Q: The target is a DUF4433 domain-containing protein from the Terrabacteria group.

Target sequence: MRLFHVSEDHNIQIFHPRKPYRKDLTSEEGLVWALCERTLPNFLTPRNCPRVTFHVSKDTKQEDINQYFQNKKSQHAIYVEKDWLEQIDQTTLTIYEFDPKNFVLQDEVAGYYVSKHIEVPIASYQITNLRKALEAFEIEFHAVDELFDIMHQIQQSSFHWSMCRMGFAKKKHKE

Starting minibinder: MKKNMSEEELKLLYNMIVEYLAFLGDSESNPDGYVSSARVENKLDKIVELFQKGEFTIEKVKKVLRE

This is the structural model for those sequences.
């Protein structure tokens, strides 16, 4: 199993466990967060970029597959807001790889793993063209005016989905 | 003693959990700003279990949502 952390900081030598910003979560524990390979593309975005991600799973109904992936070779989609495209095109990311030894599964759908230990990357990779990297991962990448419509469609769907930083999305003014 | 929620009540609760986690629960933390279908289903299952056991209180529901 390969585990990764994505950052705009290109010079991280060591990852220290850090507490959640919101103290009412697992507030007593500092954690290092890592991503599995399947969900790594969901993080090929600038910091704080809101996004809706979803993929076909064994439980996904054919009706939903037909609606979003008809005539597509991909089974994994990522939606961002058009206003983020300029920043996406200007962002360089470093992908840090970890030995999975001390990591435990946190969320199978989002592909999150956590460690309570200090973690030293075993490798790093720099990505300068995020859209090209997403294409190489065969991601259905879409830019839309506002994320709330796709968010509500996908949360009611049979896909496995993960959404990040939705607090930075354009505010919903209708439901 | 067991109680059951209707399908309509389950859908409402599911959507409320999504909104809570996406906007109220995790707005500032990286990567704590995420919500996934697995996380929502886990919260829903735990809250439904509280309801079925007759332990559906504000304090216990808050604990499930904050975890």
């Amino acid at each position: 199993m390969r585990l990764f952390h994505v950052s705009e900081d290109h010079n991280i030598q060591i990852f220290h466990p850090r507490k959640p910003y919101r103290k009412d979560l697992t507030s007593e524990e500092g954690l290092v967060w890592a991503l599995c390979e399947r969900t790594l593309p969901n993080f090929l975005t600038p910091r704080n970029c809101p996004r809706v991600t979803f993929h076909v799973s064994k439980d996904t109904k054919q009706e939903d597959i037909n609606q979003y992936f008809q005539n597509k070779k991909s089974q994994h989609a990522i939606y961002v807001e058009k206003d983020w495209l300029e920043q996406i095109d200007q962002t360089t990311l470093t992908i840090y790889e970890f030995d999975p030894k001390n990591f435990v599964l946190q969320d199978e759908v989002a592909g999150y793993y956590v460690s309570k230990h200090i973690e030293v990357p075993i490798a790093s990779y720099q990505i300068t063209n995020l859209r090209k990297a997403l294409e190489a991962f065969e991601i259905e990448f879409h830019a839309v005016d506002e994320l709330f419509d796709i968010m509500h469609q996908i949360q009611q769907s049979s896909f496995h989905w993960s959404m990040c930083r939705m607090g930075f999305a354009k505010k919903k003014h209708k439901e | 003693m067991k109680k059951n929620m209707s399908e309509e009540e389950l859908k409402l609760l599911y959507n409320m959990i999504v909104e809570y986690l996406a906007f109220l629960g995790d707005s500032e933390s990286n990567p704590d700003g995420y919500v996934s279908s697995a996380r929502v289903e886990n919260k829903l299952d735990k809250i439904v279990e509280l309801f079925q056991k007759g332990e559906f209180t504000i304090e216990k529901v808050k604990k499930v949502l904050r975890e």

A: All structures and outcomes here are computed, and none is measured.

Q: Does the binder mutation Val35Trp retain, exceed or fall short of the starting design's binding?

A: It is predicted to fall short. Val35, on the binder's strand, rests against target Trp161 and Met163 and forms a backbone hydrogen bond with Met163. Tryptophan keeps all this and reaches target Met151 and Met166, but binder Phe23 loses Met166. The large ring may crowd its neighbour.

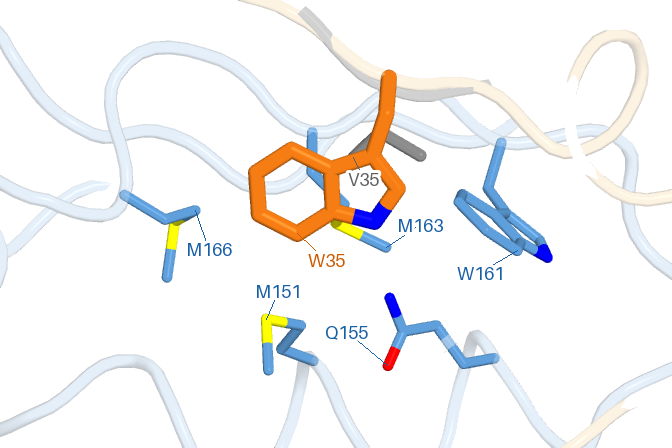
Val35Trp near target Met151, Trp161, Met163 and Met166, with the old side chain gray, the new one orange and target residues blue. Here and below, any dashes link polar atoms that lie close in one sampled model; the text follows the consensus of the predictions, so the two can differ.

Q: Before I order Asn30Thr with Arg66Lys, does the pair hurt binding?

A: No, it is essentially neutral in the predictions. Thr30 grazes target Trp33, where asparagine had no steady partner, and either residue at 66 only brushes target Asp24. Both seem peripheral, and the baseline, the best design so far, stays unchanged.

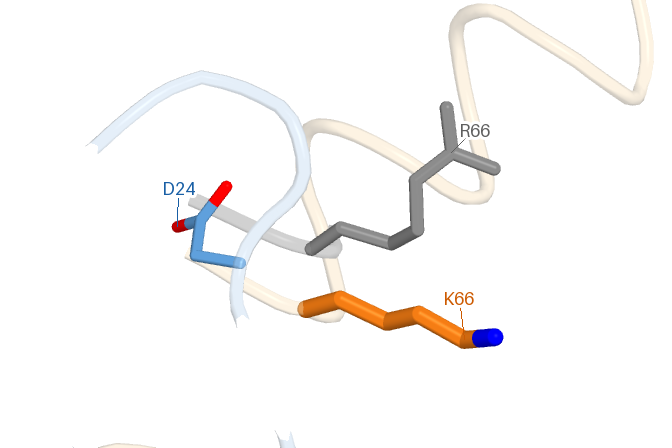
Arg66Lys beside target Asp24.

Q: Is Phe23Val with Gly25Asp bad news for binding?

A: Yes, predicted binding suffers. Phe23, on the binder's first helix, lies against target Phe148, Met151, Met166 and Gly167, whereas valine reaches only Phe148. Asp25 adds a salt bridge to target Arg165 where glycine had no steady contact. Lost hydrophobic coverage is a plausible cause, though the mutations are not separated.

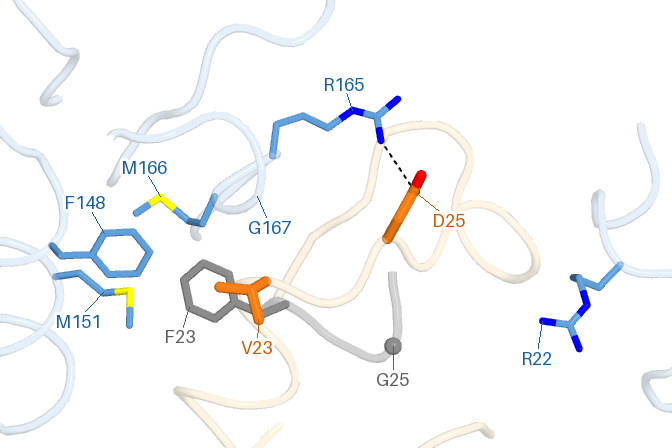
Phe23Val and Gly25Asp with target Phe148, Met151, Arg165, Met166 and Gly167.

Q: Is binding enhanced by Ser37Asp?

A: No, computed binding is essentially unaltered. Ser37, in the binder's second helix, hydrogen-bonds to the backbone of target Trp161 through both its backbone and its side chain. Aspartate keeps the backbone bond, turns its side chain to target His160 and touches Val109. Binder Asn15 and Tyr34 lose hydrogen bonds, so gains and losses may cancel.

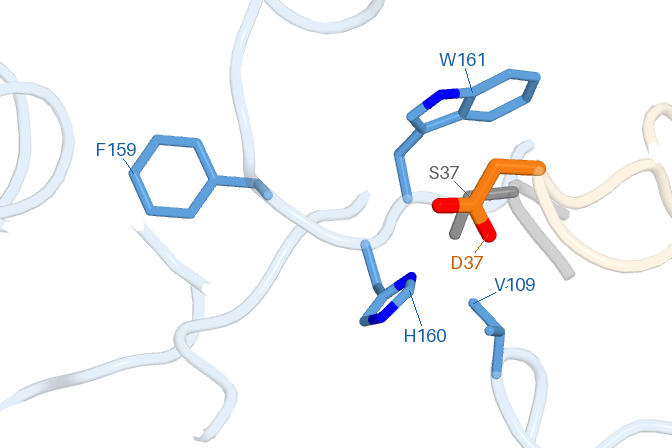
Ser37Asp beside target Val109, His160 and Trp161.

Q: How does Ser37Lys compare with the baseline's binding?

A: It is predicted to exceed it, and becomes the new baseline. Lysine retains the backbone bond and packing with target Trp161, and replaces serine's side-chain bond with one to the backbone of target Ser157. Its length may help by carrying an amine out to that loop.

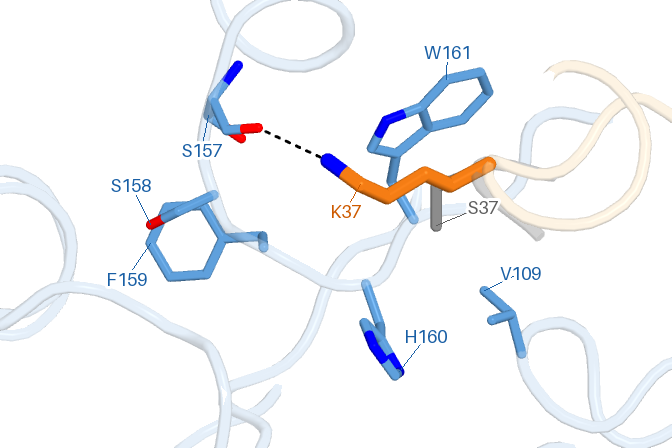
Ser37Lys with target Ser157 and Trp161.

Q: Would Tyr34Leu with Ser36Gly hurt binding?

A: Yes, modelled binding suffers severely. Both original strand residues hydrogen-bond to target Asp107, and neither replacement can. Leucine still meets target Ala110 and Tyr112 but loses Trp33, while glycine only skims Trp161 and Ser162. Leaving the carboxylate without either hydroxyl probably matters, but this mutant cannot divide the blame.

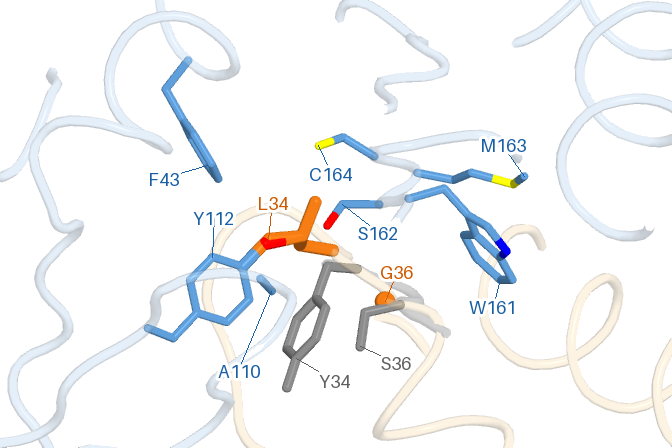
Tyr34Leu and Ser36Gly near target Ala110, Tyr112, Trp161 and Ser162.

Q: Does Asp26Pro spell trouble for binding?

A: No, the prediction is neutral. Asp26, in the binder's loop, makes only glancing contact with target Arg22 and Arg165. Proline settles against Arg165 and binder Asp32 gains a hydrogen bond to target Tyr112, but this is not enough to replace the baseline.

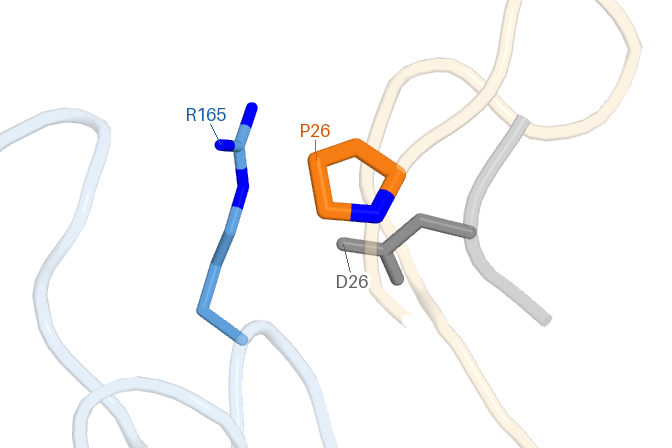
Asp26Pro beside target Arg165.

Q: Does Ser36Gly alone enhance binding?

A: No, predicted binding is greatly diminished. Glycine gives up the hydrogen bond to target Asp107 and the snug contact with Ser162, and its flexibility may also loosen the strand. This mutation suffices for a large loss, so the earlier double mutant says little about Tyr34Leu.

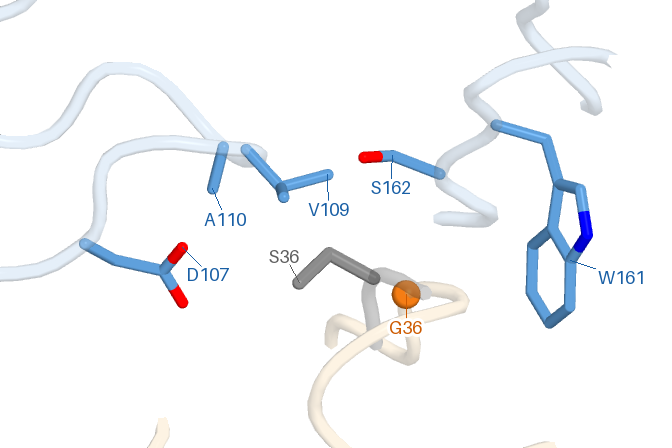
Ser36Gly near target Asp107, Trp161 and Ser162.

Q: Where does Tyr34Phe with Lys37Glu stand against the baseline?

A: It is predicted to fall far short. The model cannot place this mutant reliably, so its contacts are unknown. Phenylalanine lacks the hydroxyl that bonds to target Asp107, and glutamate lacks the amine that reaches Ser157. Either could matter, although aspartate is tolerated at 37, so negative charge alone is a doubtful explanation.

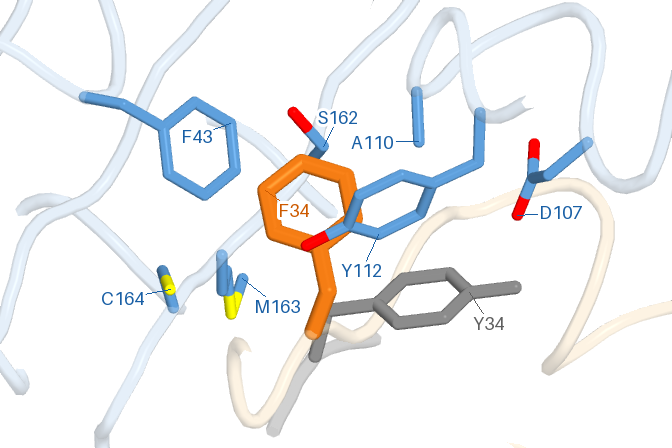
Tyr34Phe near target Asp107, Ala110 and Tyr112.

Q: If I order Glu28Ala with Glu67Gln, does binding suffer?

A: No, it is expected to stay about level. In the baseline, Glu28 has no steady partner and the terminal Glu67 just brushes target Leu25. Ala28 bonds backbone to backbone with target Gly167, and Gln67's backbone bonds to target Arg22. These flexible parts seem to find new contacts without benefit.

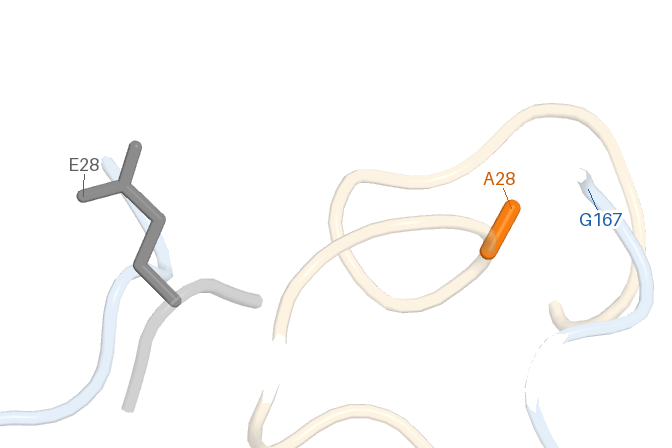
Glu28Ala near target Gly167, with the old binder laid onto the new pose.

Q: Is Asp26Pro with Arg39Leu bad for binding?

A: No, predicted binding rises, and both mutations join Lys37 in the baseline. Arg39, in the binder's second helix, sits close to target Arg22, positive beside positive. Leucine removes that pairing and only grazes target Asp107. Pro26 again lies against target Arg165, while binder Pro31 and Asp32 gain a backbone hydrogen bond and a salt bridge, respectively, to target Arg47.

Since Asp26Pro alone is neutral, the gain points to Arg39Leu, by itself or with the proline's help, probably through relieved repulsion.

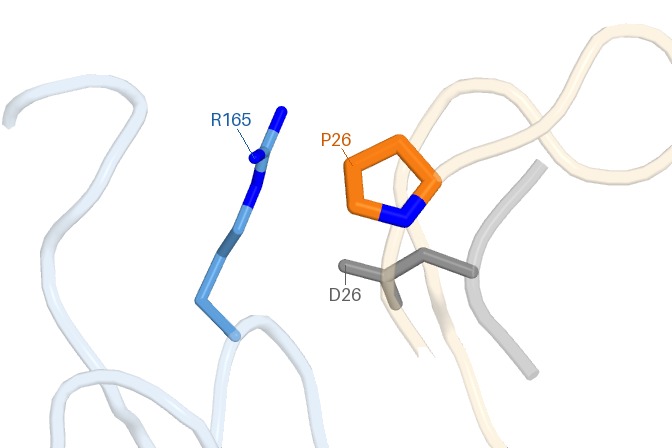
Asp26Pro beside target Arg165.

Q: Is binding strengthened by Ala38Tyr?

A: No, it is weakened in the model. Ala38, in the second helix, sits against target Val109. Tyrosine keeps that contact and adds Asp107, but the binder's loop loses both bonds to target Arg47, and binder Val35 loses its packing on Met163. The added bulk may shift how the binder sits.

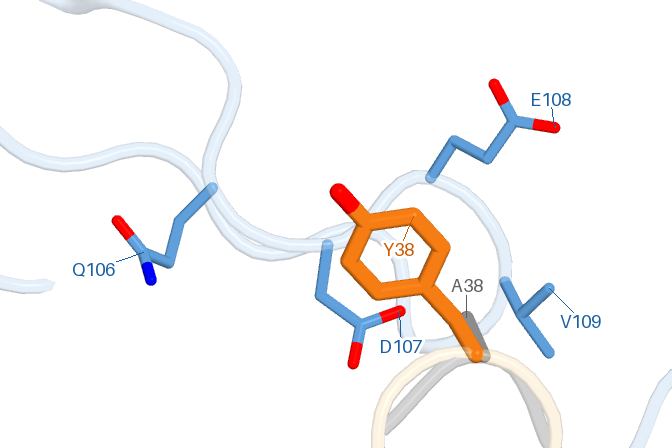
Ala38Tyr beside target Asp107 and Val109.

Q: Does Ser29Asn with Ala38Tyr match, beat or trail the baseline?

A: Its predicted binding trails. Either residue at loop position 29 only skims target Trp33. Tyr38 again covers target Asp107 and Val109, and the Arg47 bonds again disappear. Tyrosine is the likely cause, since it does the same alone.

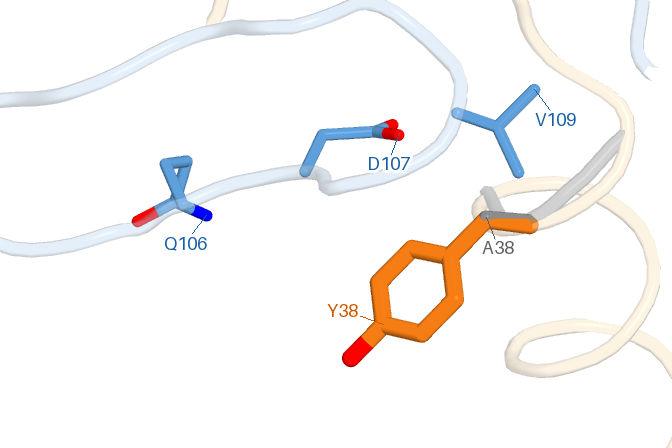
Ala38Tyr with target Gln106, Asp107 and Val109.

Q: Would ordering Val35Ala cost me binding?

A: Yes, according to the prediction. Alanine keeps the backbone bond to target Met163 but loses valine's packing against Trp161 and Met163, and the loop's bonds to target Arg47 go too. With tryptophan also worse, this spot seems to suit a medium-sized side chain, and valine's branched shape is well suited to strands.

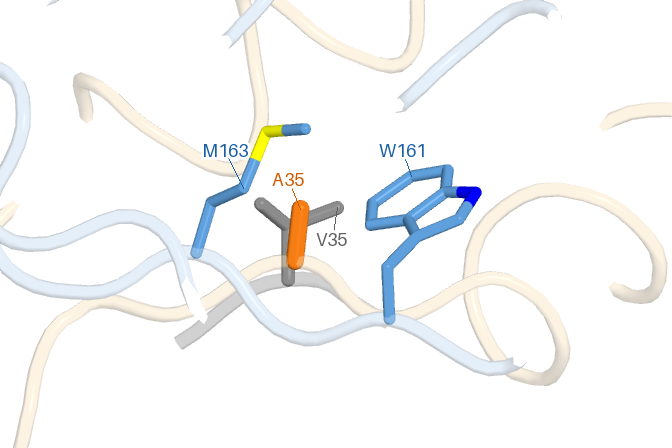
Val35Ala beside target Trp161 and Met163.

Q: Is Leu12Glu with Glu67Gln bad news?

A: No, computed binding is about the same. Neither position 12, in the first helix, nor position 67 holds a steady target contact before or after, which probably explains the tolerance.

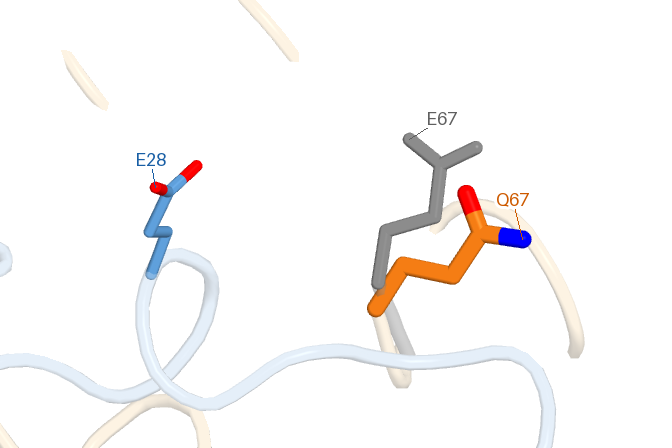
Glu67Gln near target Glu28.

Q: Which design is best overall?

A: The one carrying Asp26Pro, Ser37Lys and Arg39Leu. It has a confidently modelled interface and is predicted to bind far better than the start.

Final sequence: MKKNMSEEELKLLYNMIVEYLAFLGPSESNPDGYVSKALVENKLDKIVELFQKGEFTIEKVKKVLRE

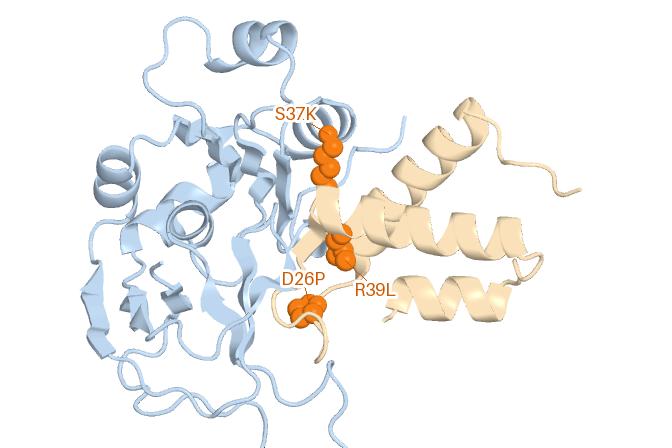
The final complex, with the target pale blue, the binder pale orange and the changed side chains as orange spheres.

Q: What does this target want from a binder?

A: The predictions favor a short binder strand paired with the target's strand at Met163. The clearest requirement is Ser36, whose hydroxyl bonds to target Asp107. Tyr34 bonds to the same carboxylate and covers target Ala110 and Tyr112, though no mutant isolates its value. Between them, position 35 prefers valine against target Trp161 and Met163.

In the second helix, lysine does best among the residues tried at 37. Its bond to target Ser157 is absent from the final model, however, so that explanation is uncertain. Position 38 prefers small alanine against target Val109, and 39 appears better uncharged.

The first helix supplies Phe23, a large ring for the hydrophobic patch at target Phe148 and Met166, along with hydrogen bonds from Tyr14 and Asn15 to target Gln155, which no mutation tests. In the loop, Pro26 rests on target Arg165 and Asp32 pairs with target Arg47.

The predictions argue against glycine at 36, tryptophan or alanine at 35 and tyrosine at 38. More tentatively, they discourage shrinking Phe23, removing Tyr34's hydroxyl or placing a positive charge near target Arg22.